Designing a minibinder against a lipoyl-binding domain-containing protein

The surface covered by the binder had two main parts: a largely nonpolar face built from strands and loops, and a helical stretch with exposed aliphatic and aromatic side chains. The target was a lipoyl-binding domain-containing protein from Bacteroidota, and the binder was a minibinder of 71 residues. Its first two helices lay mainly against the helical stretch, and its third crossed the strands.

Target sequence: MVNGKTFRATVNEKHTFDEIKGELDIIPTADGNFHIIQDNLSYNAEVLGTNYNEKVFELKINGVIYEVKLEDEYDQLVKRLGLSVVTHQVVKDINAPMPGLVLEVSIEAGQEVEEGTPLLILEAMKMENVIKAPGTGVVKKVNVSKGEAVEKNHLLIEME

Starting binder sequence: SPDRAARLAAYFQFFFEQFRRRGASEEDARLLARHYAERRVEEEDDGDEAREARGVRLERYFLLPLLRLLQ

All structures and all shifts in binding described here were computed by a predictive model, not measured. Each variant was compared with the parent sequence, the best design up to that point. Changes always refer to the binder, and target residues are identified as such.

The first variant was Q18R+R51F. Q18, in helix 1, had touched target V86 and hydrogen-bonded to target Q89, while R51, in helix 3, had rested against target Y52. The variant ranked lower. Both replacements kept their nonpolar contacts, but R18 no longer reached Q89, which may have contributed.

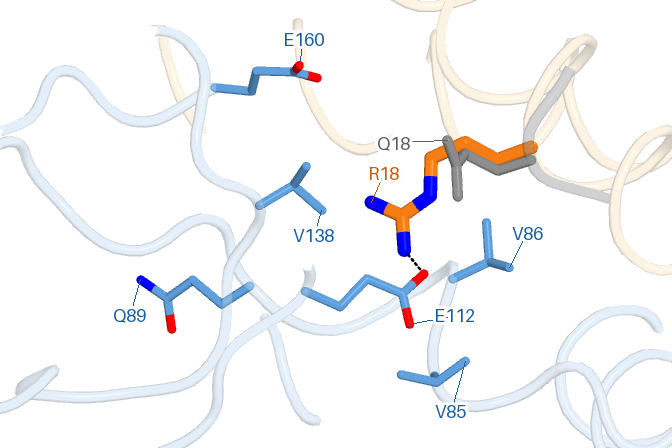
Q18R near target V86 and Q89, with the old side chain in gray, the new one in orange and target residues in blue. Here and below, any dashes link polar atoms that lie close in one sampled model; a bond that most other predictions lack is treated as absent in the text.

E59F+L69Y altered helix 3, where E59 had met target I26 and F34, and L69 had sat among target V11, H15, F17 and Y66. Predicted affinity decreased. F59 reached target F34, V47 and L59. Y69 hydrogen-bonded to H15 but left V11 and Y66, suggesting that a polar ring fitted this site less well than leucine.

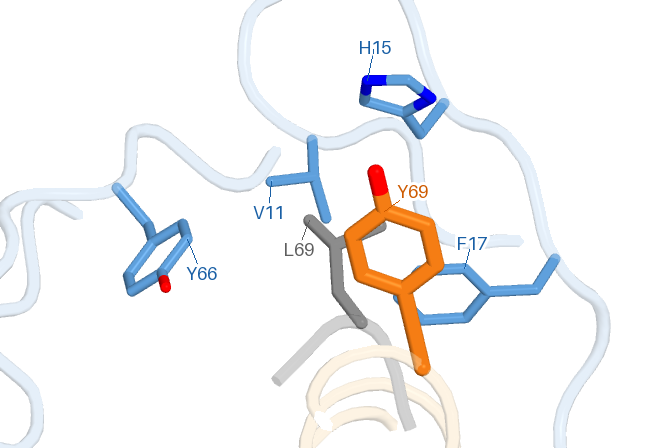
L69Y with target V11, H15, F17 and Y66.

In Y36W+L63N, the original Y36 of helix 2 had touched target Y74, V78 and T87 and hydrogen-bonded to target D75 and the nearby backbone. L63, in helix 3, had contacted target L24, I26 and I36. The pair was predicted to diminish binding. Tryptophan, lacking the hydroxyl, lost the hydrogen bonds, and the polar N63 only grazed its hydrophobic surroundings. Either could have been responsible.

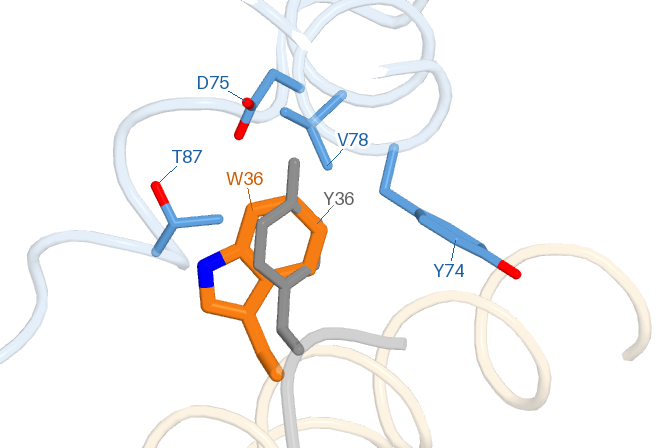
Y36W with target Y74, D75, V78 and T87.

H35Y+Y36N replaced the same tyrosine and its neighbor H35, which had leaned on target Y74 and hydrogen-bonded to target D72. This variant ranked far lower. The model could not place it reliably, so its contacts were unknown, although asparagine seems too short to have done the work of Y36.

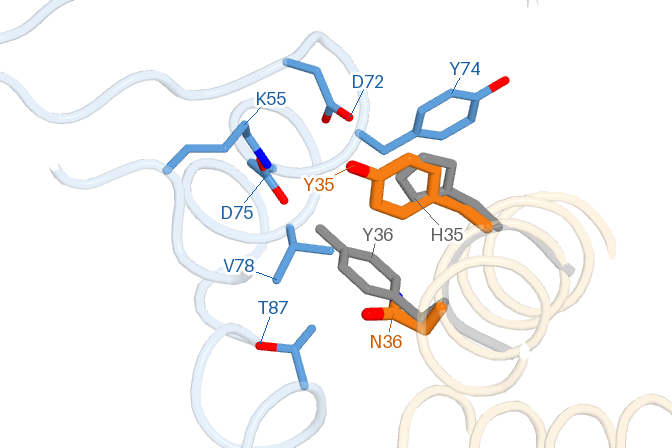
H35Y+Y36N laid onto the parent pose, near target D72, Y74, D75 and V78.

Next came Y61N+R68H in helix 3. Y61 had covered target F7, I20 and L70 and hydrogen-bonded to the backbone of target N3, and R68 had lain against target F17. Predicted affinity fell. H68 retained F17, whereas N61 scarcely reached the nonpolar patch, so the loss of a large side chain at 61 was the likelier cause.

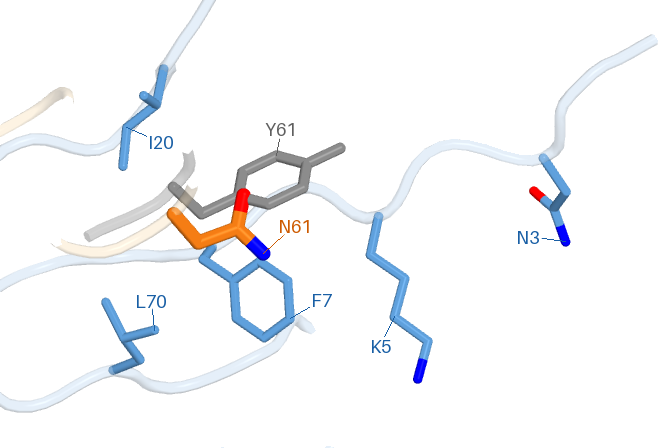
Y61N with target N3, F7, I20 and L70.

F19Y+L32Y involved residues facing the helical stretch. F19, in helix 1, had touched target V78, L83 and V86, and L32, in helix 2, had touched target Y74, L77 and V78. The changes were predicted to diminish binding sharply. Y32 kept its partners, and Y19 traded L83 for a hydrogen bond to the V86 backbone, but binder Y11 and D28 lost contact. The larger, more polar side chains may have unsettled both helices.

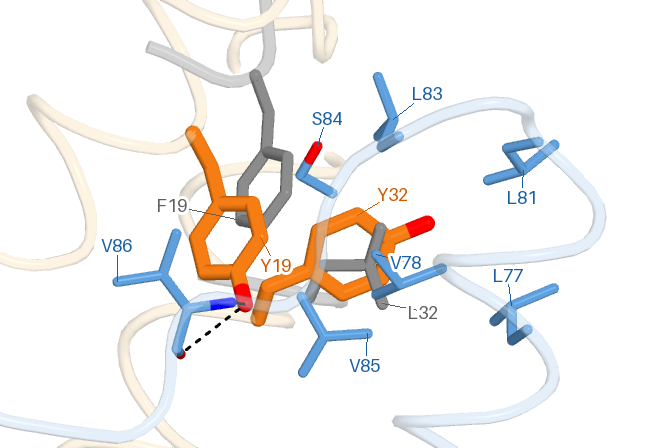
F19Y+L32Y with target L77, V78, L83 and V86.

R21N+R68K changed a helix 1 residue with no consistent target contact, along with the arginine beside target F17. The ranking was essentially unchanged. N21 stayed clear of the target, and K68 still met F17, presumably because lysine offers a similar aliphatic stem.

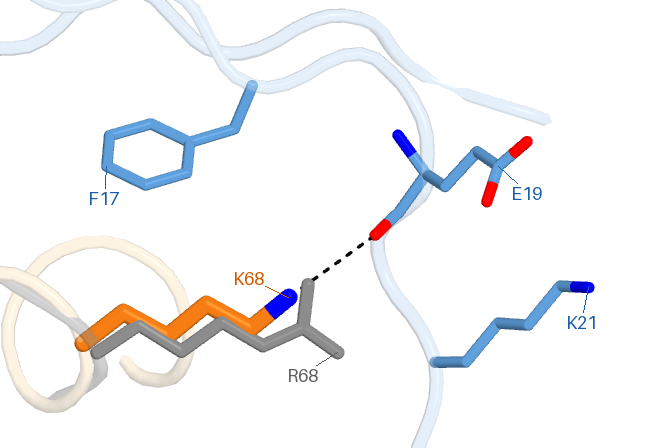
R68K with target F17, E19 and K21.

D28Y+H35N fell in helix 2, where D28 had touched target L81 and H35 had engaged target D72 and Y74. Predicted affinity decreased greatly. Again no trustworthy bound arrangement emerged. Both variants that replaced H35 had this result, which pointed toward the histidine, although each carried a second change.

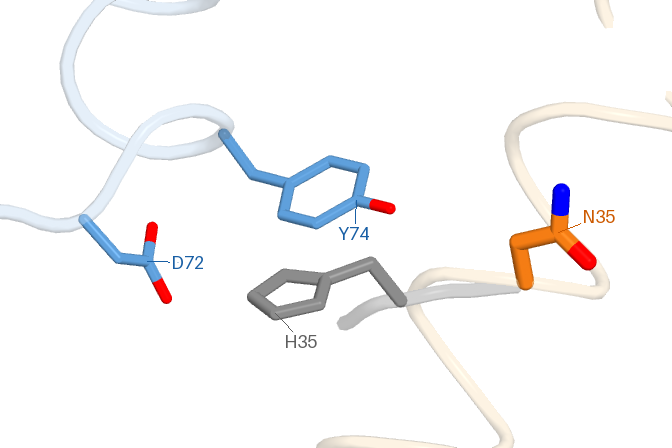
H35N laid onto the parent pose, beside target D72 and Y74.

L32M+L69F exchanged two leucines, one against target Y74, L77 and V78, the other among target V11, H15, F17 and Y66. It ranked lower. M32 shifted from Y74 toward target L81, and binder L31 also left Y74, while F69 kept the leucine's partners. Poorer coverage of Y74 was a possible reason, though the ring at 69 could also have mattered.

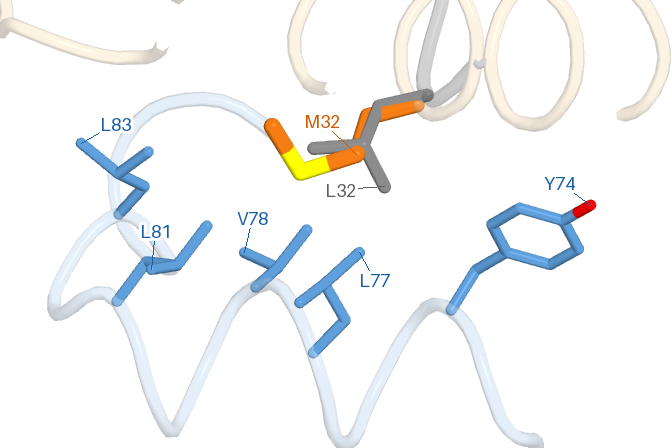
L32M with target Y74, L77, V78 and L81.

D28E+E59R lengthened the acid beside target L81 and reversed the charge beside target I26 and F34. It was predicted to boost binding and became the parent sequence. E28 still touched L81 and R59 touched I26, so the local contacts explained little. Elsewhere, binder E44 formed a salt bridge with target K92. Arginine may have suited the target's generally acidic character, but neither change was tested alone.

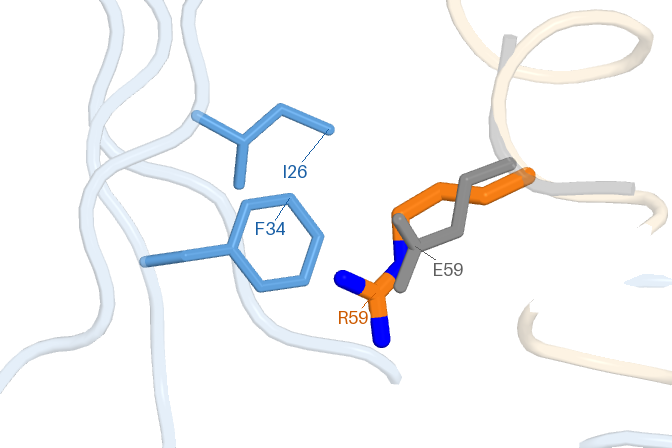
E59R with target I26 and F34.

E44D+L63M shortened that bridging glutamate in helix 2 and replaced the leucine now lying against target L24, F34 and I36. Predicted affinity held steady, and the parent was retained. D44 preserved the salt bridge, and M63 met target L24, I36 and L59. Each replacement conserved the chemistry of its site, which probably explained the tolerance.

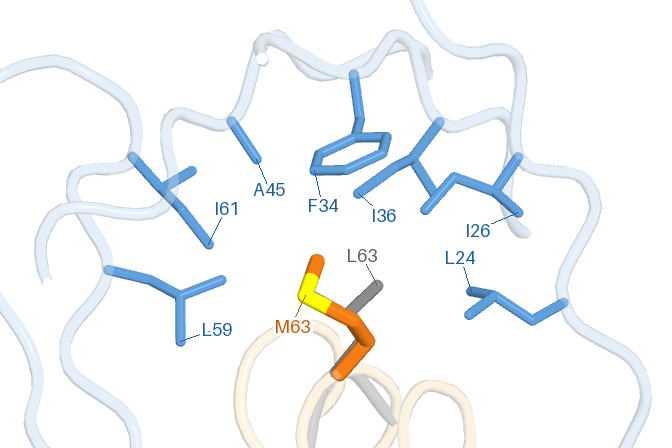
L63M with target L24, F34, I36 and L59.

Y61R+L69I returned to the tyrosine over target F7, I20 and L70 and the leucine against target V11, H15 and F17. The variant ranked about level with the parent. I69 kept those partners. R61 still reached F7 and L70 and added a salt bridge to target E19, so a long side chain apparently could stand in for the ring where a short one had not.

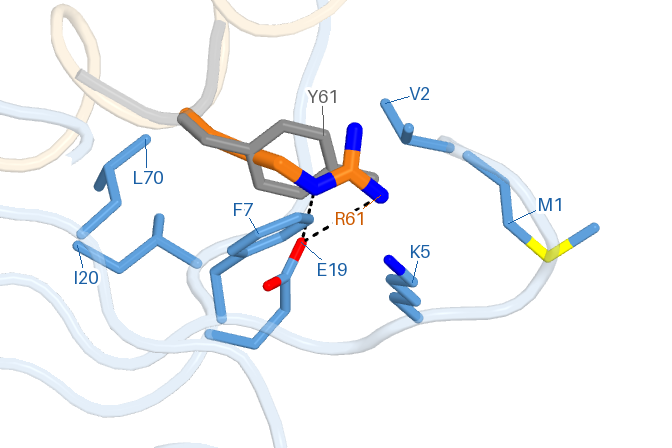
Y61R with target F7, E19, I20 and L70.

L63F+P65A changed the leucine facing target L24, F34 and I36 and a helix 3 proline touching target A9, F17 and I20. Predicted affinity increased, and both changes joined the parent sequence. F63 spread across target L24, I26, F34, I36, A45 and L59, while A65 retained only I20. The ring probably filled this hydrophobic hollow more fully, and alanine may have regularized the helix by restoring a backbone hydrogen-bond donor. Their contributions could not be separated.

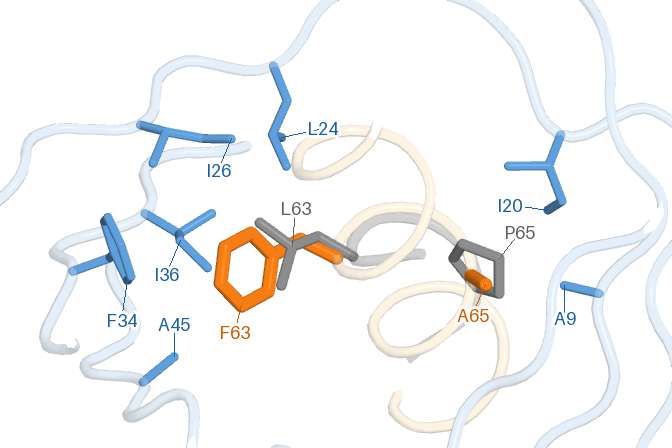
L63F+P65A with target I20, L24, I26, F34, I36 and A45.

F15D+R22A lay in helix 1, where F15 had contacted target V86 and R22 had contacted target V85 and V86. The variant ranked much lower. D15 made no lasting contact, A22 merely brushed target L83, and binder Y11 and F14 came away from target V91. Removing this much cover from the valines, and placing a charge nearby, likely loosened the helix.

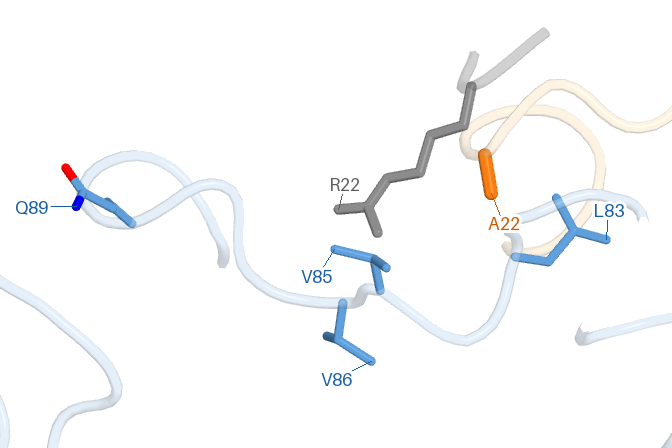
R22A with target L83, V85 and V86.

In L31I+R54Y, L31 of helix 2 had touched target Y74, and R54 of helix 3 had hydrogen-bonded to target N53. These changes were predicted to diminish binding. I31 stayed on Y74, but Y54 gave up the hydrogen bond and met target V2, apparently an unequal exchange.

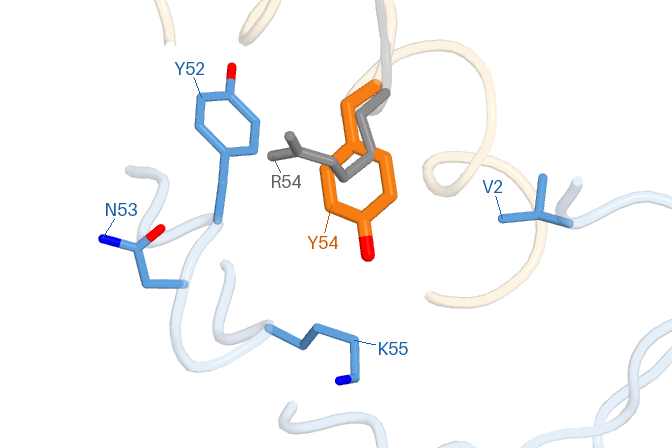
R54Y with target V2, Y52 and N53.

R22Q+L66V replaced the arginine over target V85 and V86 and a helix 3 leucine against target L59, I61 and Y66. Predicted affinity barely moved, and the parent stood. Q22 touched target L83 and hydrogen-bonded to target S84, while the smaller V66 kept I61 and Y66. The new polar contacts may have offset the lost packing.

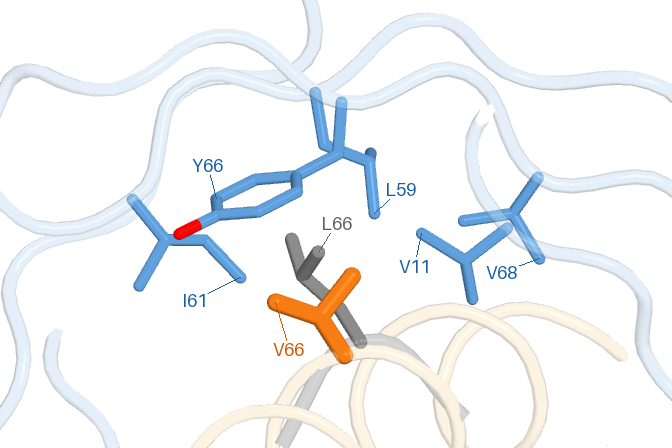
L66V with target L59, I61 and Y66.

F19H+L70M altered the phenylalanine among target V78, L83, V86 and T87, and a helix 3 leucine touching target I61. Predicted affinity dropped steeply. M70 extended to target Y43 and Y66, but H19 made only faint contact with L83 and V86. Together with the earlier tyrosine variant, this suggested that position 19 needed a wholly nonpolar ring.

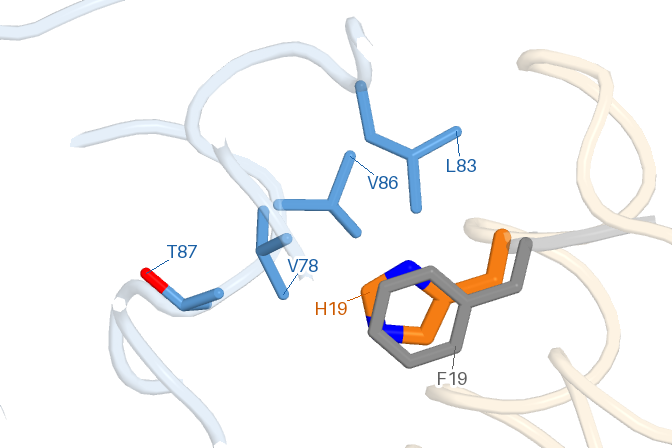
F19H with target V78, L83, V86 and T87.

The best design overall carried D28E+E59R+L63F+P65A. It ranked higher than the start, and its interface was predicted with confidence.

Final binder sequence: SPDRAARLAAYFQFFFEQFRRRGASEEEARLLARHYAERRVEEEDDGDEAREARGVRLRRYFFLALLRLLQ

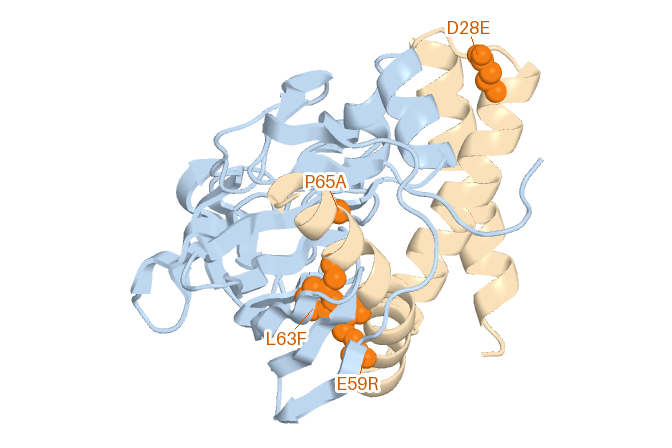
The final complex, with the target in pale blue, the binder in pale orange and side chains that differ from the start as orange spheres.

Because the changes came in pairs, the preferences at single positions remained inferences. Against the target's helical stretch, the predictions favored nonpolar F15, F19 and L32 in the binder, with H35 beside target Y74 and Y36 hydrogen-bonding to target D75. On the strand face, they favored a large hydrophobe at binder position 63, notably phenylalanine paired with A65, a long side chain at 61, and an aliphatic one at 69. Around the edges, they favored binder R54 near target N53, an acid at 44 near target K92, and E28 together with R59. Conservative changes were tolerated at 44, 66 and 68. The predictions argued against polar rings at 19, short polar residues at 15, 61 or 63, aromatic rings at 69, and replacing H35 or Y36.